Mutating a minibinder against a carboxypeptidase regulatory-like domain

The target is a carboxypeptidase regulatory-like domain-containing protein from Planctomycetia, or possibly one domain of it.

Target sequence: MKFPLLSMTLCLLAIGCGPTGPKLAEVSGVITIDGKPLHGAVVSFSPAEPGGSPSYGLTDVEGRYSLFFSRDRTGAMPGKHNVTIETEKLGREDQQALRDAGQPVPEYVAIPYRYRQMGTLTADVESGRNEVNLELTSAKK

Starting 64-residue minibinder: QDPAERMIEIFIEYAAEHIRDKGNAFLVLIIIRRMVDRHIRDPETRERLLKRLATLYKAARSAQ

Predicted starting complex, target first:
Amino acid sequence: MKFPLLSMTLCLLAIGCGPTGPKLAEVSGVITIDGKPLHGAVVSFSPAEPGGSPSYGLTDVEGRYSLFFSRDRTGAMPGKHNVTIETEKLGREDQQALRDAGQPVPEYVAIPYRYRQMGTLTADVESGRNEVNLELTSAKK
Amino acid sequence: QDPAERMIEIFIEYAAEHIRDKGNAFLVLIIIRRMVDRHIRDPETRERLLKRLATLYKAARSAQ
């Protein structure tokens, strides 16, 4: 005499496959100014469409950056973005702190104000992996 | 959430994940402090963020 087949329907629904938040695209690239790597630059990708959230990156000694969207997510939302670049001249204490830590000190290069204004640089971010290289120039007039 | 505070929180997480990176670890922390100085005017928020940054500075020195 067998009592019922206890089909323990072990619902593996705990293995959630749905992402939380928007689908993101990976974005990386190199930033140069007058052909030289731009180290220590903060790059911001701001979606052109309303309701999106920006992504940010910081360039290394070779001018390379990759974008972060949130605490635990890399990349940027797909779509058109306004791109802005910001650098800052480090004070003597900050420069000395980097030297004391054995780390490279970014050479300060003043970049034209236009690169901090939305609309000067744009990028179209597609699904998947994107390489967005930004070749800035310091010349004007 | 304040857009500037969101940006700073993203860079704080970047710093925490790259605390052992000899090329950028301290630069990231310096840049975050300057972002706080430039963008965060609320004294309580500023104090909270600077305390987190101080903890990261200590961790970075210990990792070197």

The target's site spans a strand surface bearing Val42, Tyr56 and Leu58, loops carrying Phe68 and Glu88, and a helix with Asp94 and Leu98. The binder's first helix lies against target Tyr56 and Phe68, while its second covers the two leucines and offers arginines to the acidic residues.

All structures and binding outcomes here are computed estimates, and none is measured. Each variant is made from the best design so far, the incumbent, and compared with it.

1. How would you characterise the binding outcome of P3N/L27Y? Result: Impaired binding is predicted. Binder Leu27 sits against target His39, Leu98 and Pro106. Tyrosine trades His39 for target Gly40 and Leu90, while binder Ile31 leaves target Leu58, so the larger ring may displace the second helix. Binder Asn3 gains a contact with target Pro54, and the mutations' effects cannot be separated.

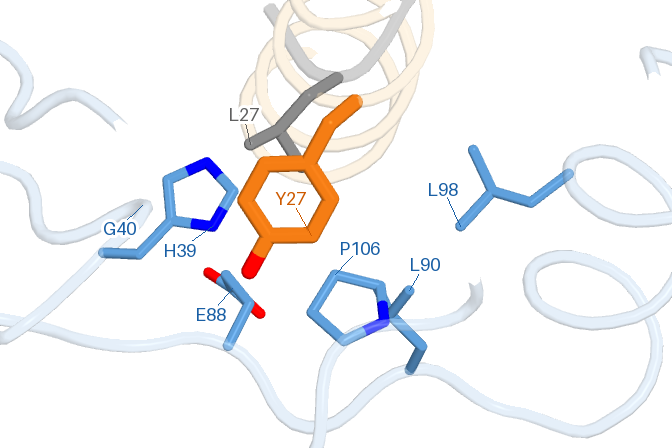
L27Y is shown with the old side chain gray, the new one orange, and target residues including His39, Leu98 and Pro106 blue. These views use one predicted model apiece and draw its polar contacts as dashes; the text follows the consensus of the predictions, so the two can differ.

2. Is the F11I/I30Q variant predicted to be the better binder? Result: No, predicted worse. Binder Phe11 lies across target Val42, Tyr56 and Gly57, whereas isoleucine meets Tyr56, Leu58 and Phe68. A flat ring probably covers the glycine better than a branched chain. In the second helix, binder Gln30 keeps target Asp94 but loses the hydrophobic contact with Leu98.

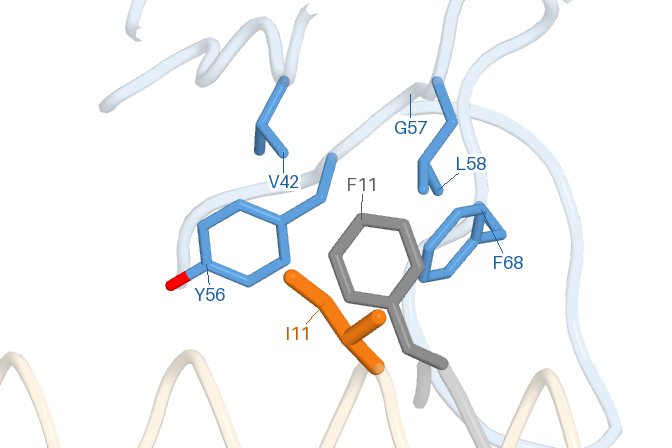
F11I is shown beside target Val42, Tyr56, Gly57, Leu58 and Phe68.

3. If we make G23E/F26L, do we lose affinity? Result: No, predicted affinity is about the same, and the incumbent stays. Binder loop position 23 only grazes target Gln103 and Pro104 with either residue. Binder Leu26 gives up target Ala101 but retains the packing and backbone hydrogen bond with Gln103, which may be enough.

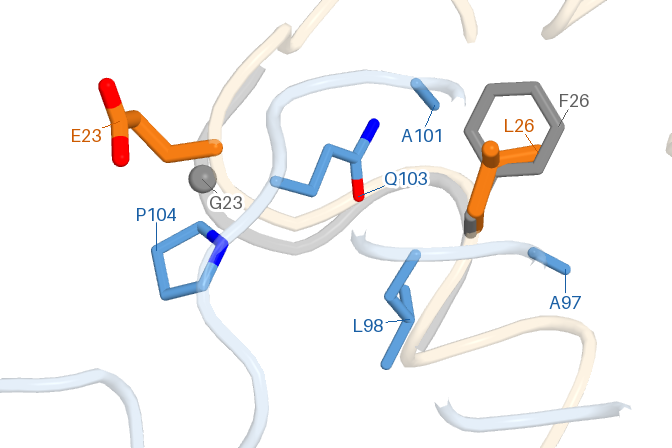
F26L and G23E appear with target Ala101, Gln103 and Pro104.

4. Weaker or stronger: the binder with I10M/F11T? Result: Much weaker, as modelled. Binder Met10 keeps most of isoleucine's partners but loses target Phe68. Binder Thr11 reaches only target Leu58, abandoning Val42, Tyr56 and Gly57. A small polar side chain seems a poor substitute for the ring, though either mutation could contribute.

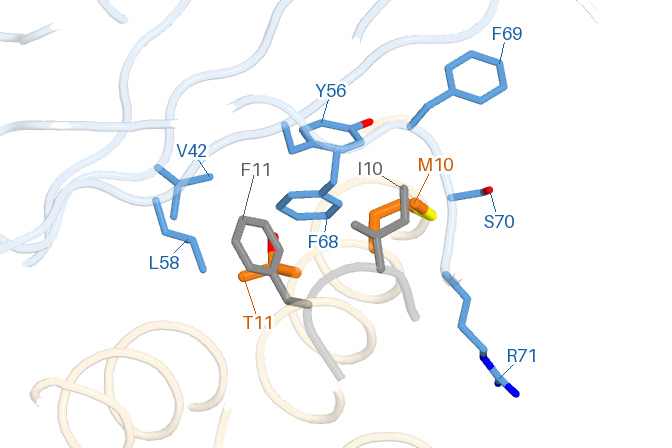
I10M and F11T are drawn with target Val42, Tyr56, Leu58 and Phe68.

5. Does F26I/R38L make this binder stickier to the target? Result: No, it is predicted to be less sticky. Binder Ile26 shifts from target Ala101 and Gln103 to Leu98, losing the backbone hydrogen bond. Binder Leu38, being uncharged, cannot replace arginine's salt bridge to target Glu88, and the bridge from binder Arg34 to target Asp94 also disappears.

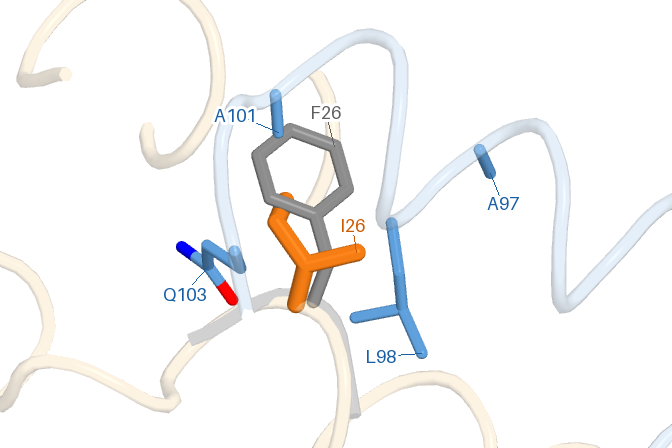
F26I is shown near target Leu98, Ala101 and Gln103.

6. Is the binder worse than the incumbent after F11Y/F26H? Result: Yes, it is expected to bind worse. Both new rings keep the old contacts and add hydrogen bonds, binder Tyr11 to the backbone of target Gly57 and binder His26 to target Gln103. However, binder Arg6 loses its bonds to the target backbone at Pro54 and Phe69. The new polar groups may also fail to repay the cost of shedding water.

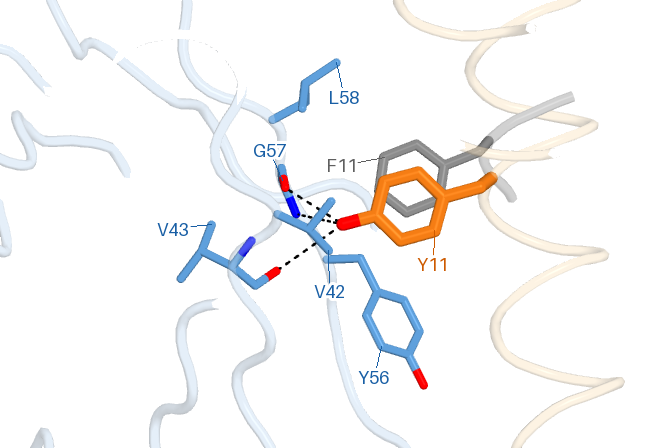
F11Y appears with target Val42, Tyr56 and Gly57.

7. What is the binding outcome of I30Y/R38Y? Result: Severely impaired binding is predicted. In the incumbent, binder Ile30 rests on target Asp94 and Leu98, and binder Arg38 pairs with target Glu88. The variant cannot be placed reliably on the target, so crowding and lost charge remain conjectures.

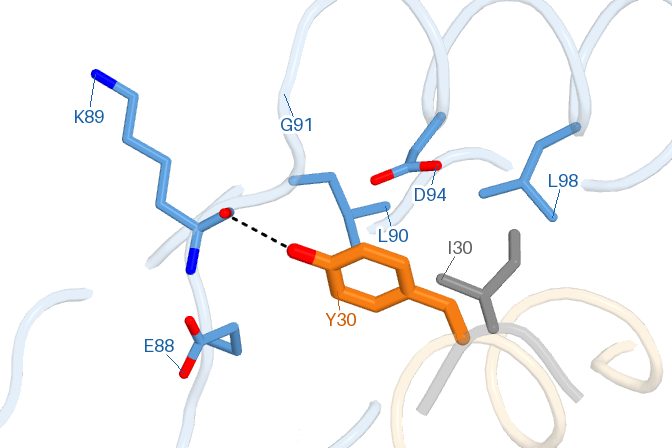
I30Y is drawn with target Glu88, Leu90, Asp94 and Leu98.

8. Is E13D/D21F predicted to give the better binder? Result: No, predicted comparable, so neither mutation is kept. Binder Asp13, shorter than glutamate but still acidic, stays against target Arg71. Binder Asp21 merely brushes target Gln103, and phenylalanine there finds no lasting partner, which suggests little is at stake.

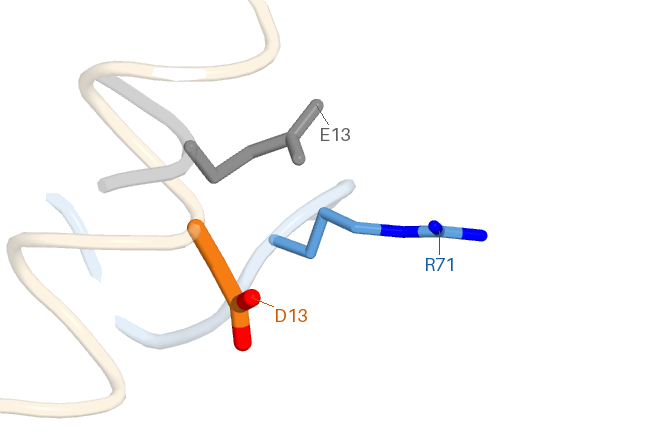
E13D is shown beside target Arg71.

9. Do we lose affinity by making R6K/R34Q? Result: Yes, computed affinity falls. Binder Lys6 keeps the charge but loses arginine's hydrogen bonds to the backbone of target Pro54 and Phe69. Binder Gln34 exchanges salt bridges with target Glu88 and Asp94 for a hydrogen bond to the Lys89 backbone. A neutral amide probably suits this acidic patch less well.

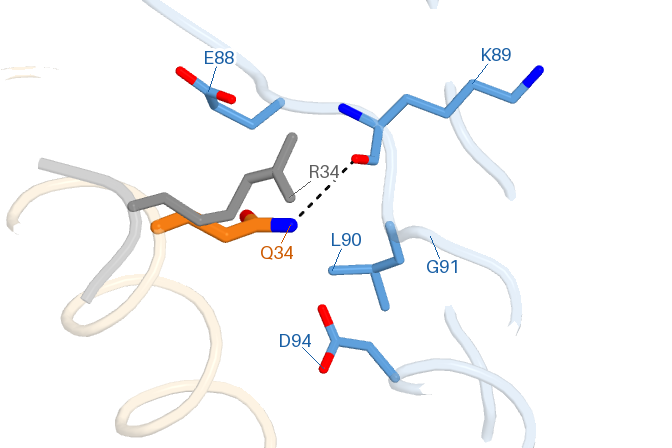
R34Q appears with target Glu88, Lys89 and Asp94.

10. Is the binder with D21E/I31V weaker or stronger? Result: Weaker, by prediction. Binder Val31 still touches target Leu58, but being smaller it may fill the space less fully. Binder Glu21 has no stable contact, and its neighbour Lys22 loses a backbone hydrogen bond to target Gln103. Either change could matter.

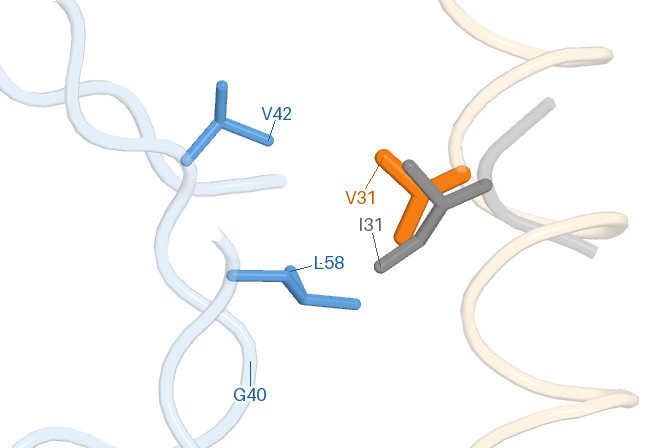
I31V is drawn with target Gly40, Val42 and Leu58.

11. Does M35V/H39K make the binder stickier? Result: Yes, it is predicted to be stickier, and becomes the incumbent. On the second helix, binder His39 has no lasting partner, whereas the longer, positive lysine forms a salt bridge with target Glu86. Binder position 35 moves from target Val42 to Glu88, and binder Leu27 and Ile30 gain target Leu58 and Leu90, respectively. Charge pairing and repacking may both help.

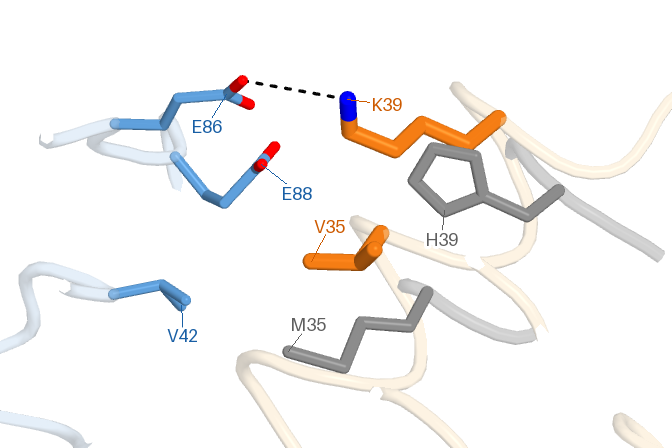
M35V and H39K are shown with target Val42, Glu86 and Glu88.

12. Does I10V/R34D leave a worse binder than the new incumbent? Result: Yes, it is predicted to bind far worse. Binder Arg34 lies against target Glu88, while aspartate there puts a negative charge near target Asp94, making repulsion a likely cause. Binder Val10 keeps target Tyr56 and swaps Ser70 for Phe68, and its share of the loss is unknown.

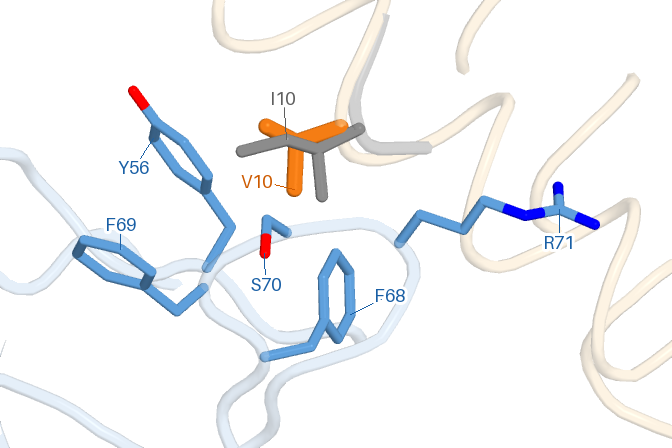
I10V appears beside target Tyr56, Phe68 and Ser70.

13. How should we characterise binding after I10N/L49R? Result: Improved binding is predicted, and both mutations join the incumbent. Binder Asn10 keeps target Tyr56 but releases Ser70, while binder Arg6, Phe11 and Glu17 gain target Pro54, Phe68 and Arg71, respectively. Perhaps the first helix settles more comfortably. Binder position 49, in the third helix, has no persistent target contact before or after, but could act indirectly.

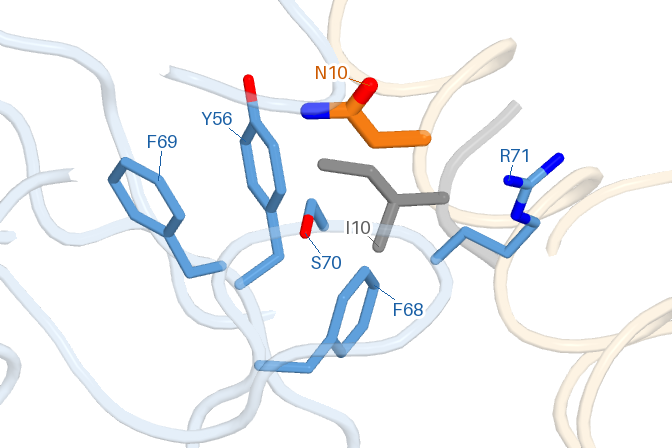
I10N is drawn with target Tyr56, Phe68, Ser70 and Arg71.

14. Is the N10I/A63Q variant predicted to be the better binder? Result: No, predicted far worse. Restored binder Ile10 adds target Phe68 and Ser70 to Tyr56, yet binder Arg6, Phe26 and Ile30 lose target Pro54, Gln103 and Ala97, respectively. Binder position 63 has no stable partner either way. Since binder Arg49 remains, this hints that Asn10 matters, although A63Q prevents a clean test.

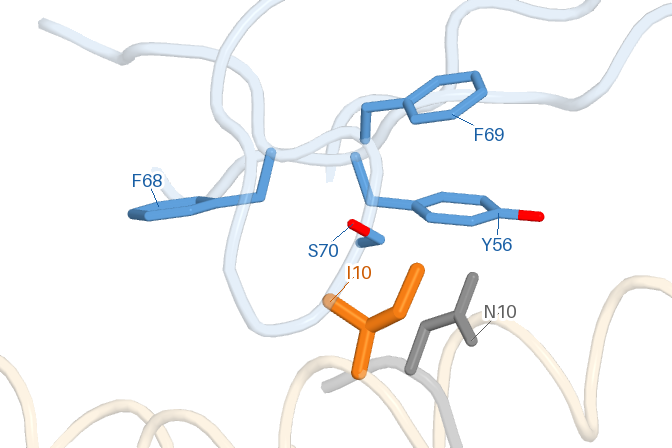
N10I is shown near target Tyr56, Phe68 and Ser70.

15. If we make P3N/I31V, is affinity lost? Result: Yes, modelled affinity falls. Binder Asn3 only skims target Tyr56 and Met118, where proline has no regular contact, and binder Val31 keeps target Leu58 and Glu88. The contacts do not explain the loss, though both variants containing I31V fare worse.

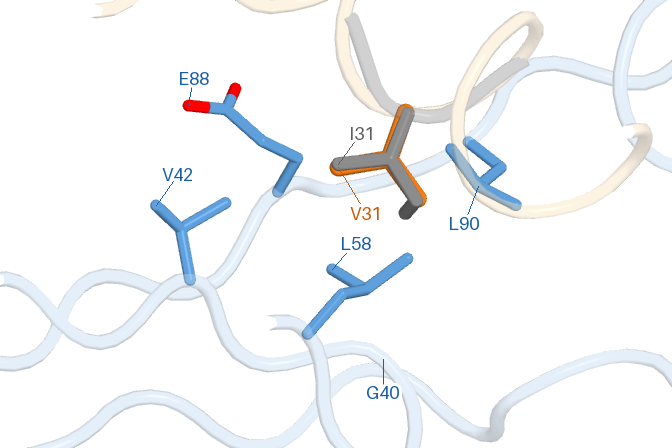
I31V appears with target Val42, Leu58 and Glu88.

16. Weaker or stronger: the present incumbent with P3N/L27Y? Result: Much weaker, the prediction says. Binder Tyr27 retains leucine's partners, target Leu58, Leu98 and Pro106, and adds a hydrogen bond to the Gly40 backbone. But binder Phe11, Phe26 and Val28 lose target Gly57, Gln103 and Leu58, respectively, again suggesting that the ring disturbs the fit. Binder Asn3 hardly reaches target Tyr56.

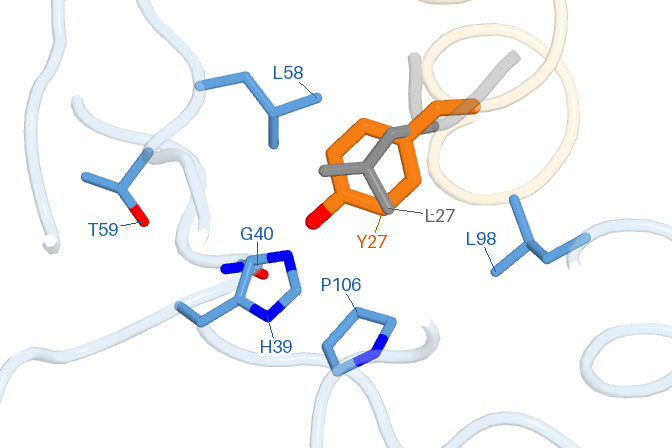
L27Y is drawn with target Gly40, Leu58, Leu98 and Pro106.

17. Is the binder worse than the incumbent after Y14I/L27Y? Result: Yes, it is expected to bind far worse. The mutations remove the ring that binder Tyr14 sets against target Phe68 and enlarge binder Leu27, which sits among target Leu58, Leu98 and Pro106. No trustworthy bound arrangement emerges, so there are no new contacts to interpret.

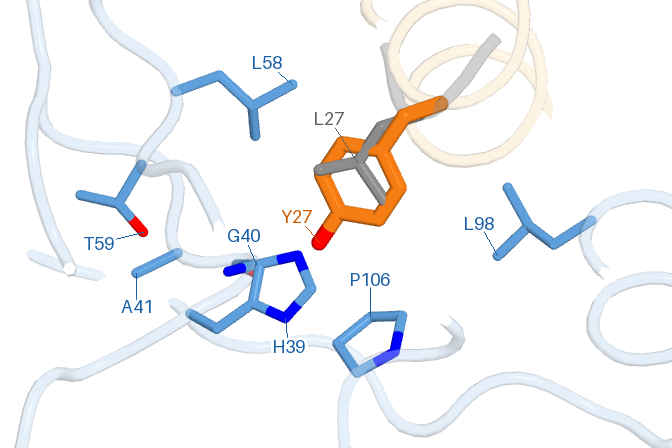
L27Y is shown among target His39, Gly40, Leu58, Leu98 and Pro106.

The best design is variant 13, which carries I10N/M35V/H39K/L49R. It is predicted to bind far better than the start, and its interface is modelled with confidence.

Final sequence: QDPAERMIENFIEYAAEHIRDKGNAFLVLIIIRRVVDRKIRDPETRERRLKRLATLYKAARSAQ

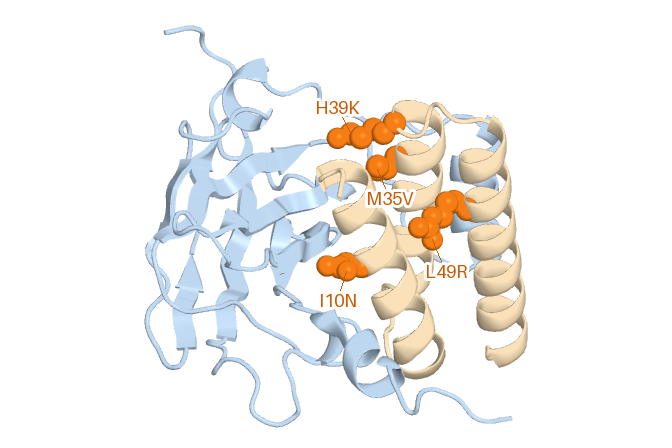
The whole final complex is shown with the target pale blue, the binder pale orange, and side chains that differ from the start as orange spheres.

What, then, does this target want? On the binder's first helix, the predictions favor phenylalanine at 11, spread over target Val42, Tyr56, Gly57 and Phe68, with binder Arg6 and Tyr14 on either side. At position 10 they lean toward asparagine, even though isoleucine touches more of the target.

On the second helix, they favor aliphatic side chains at binder Leu27, Ile30 and Ile31, facing target Leu58, Leu90 and Leu98. Binder position 26 appears to accept phenylalanine or leucine against target Gln103. Farther along, they favor positive charge around binder Val35: binder Arg33 and Arg34 pair with target Asp94, binder Arg38 with target Glu86 and Glu88, and binder Lys39 with target Glu86.

The predictions argue against tyrosine at binder position 27, glutamine or tyrosine at 30, valine at 31, a smaller or more polar residue at 11, and loss of positive charge at 34 or 38, especially an acid at 34. Because the mutations all come in pairs, each of these preferences is an inference. Overall, the predictions favor keeping both helices well seated and their charges matched to the target over adding a hydrogen bond at the expense of contacts elsewhere.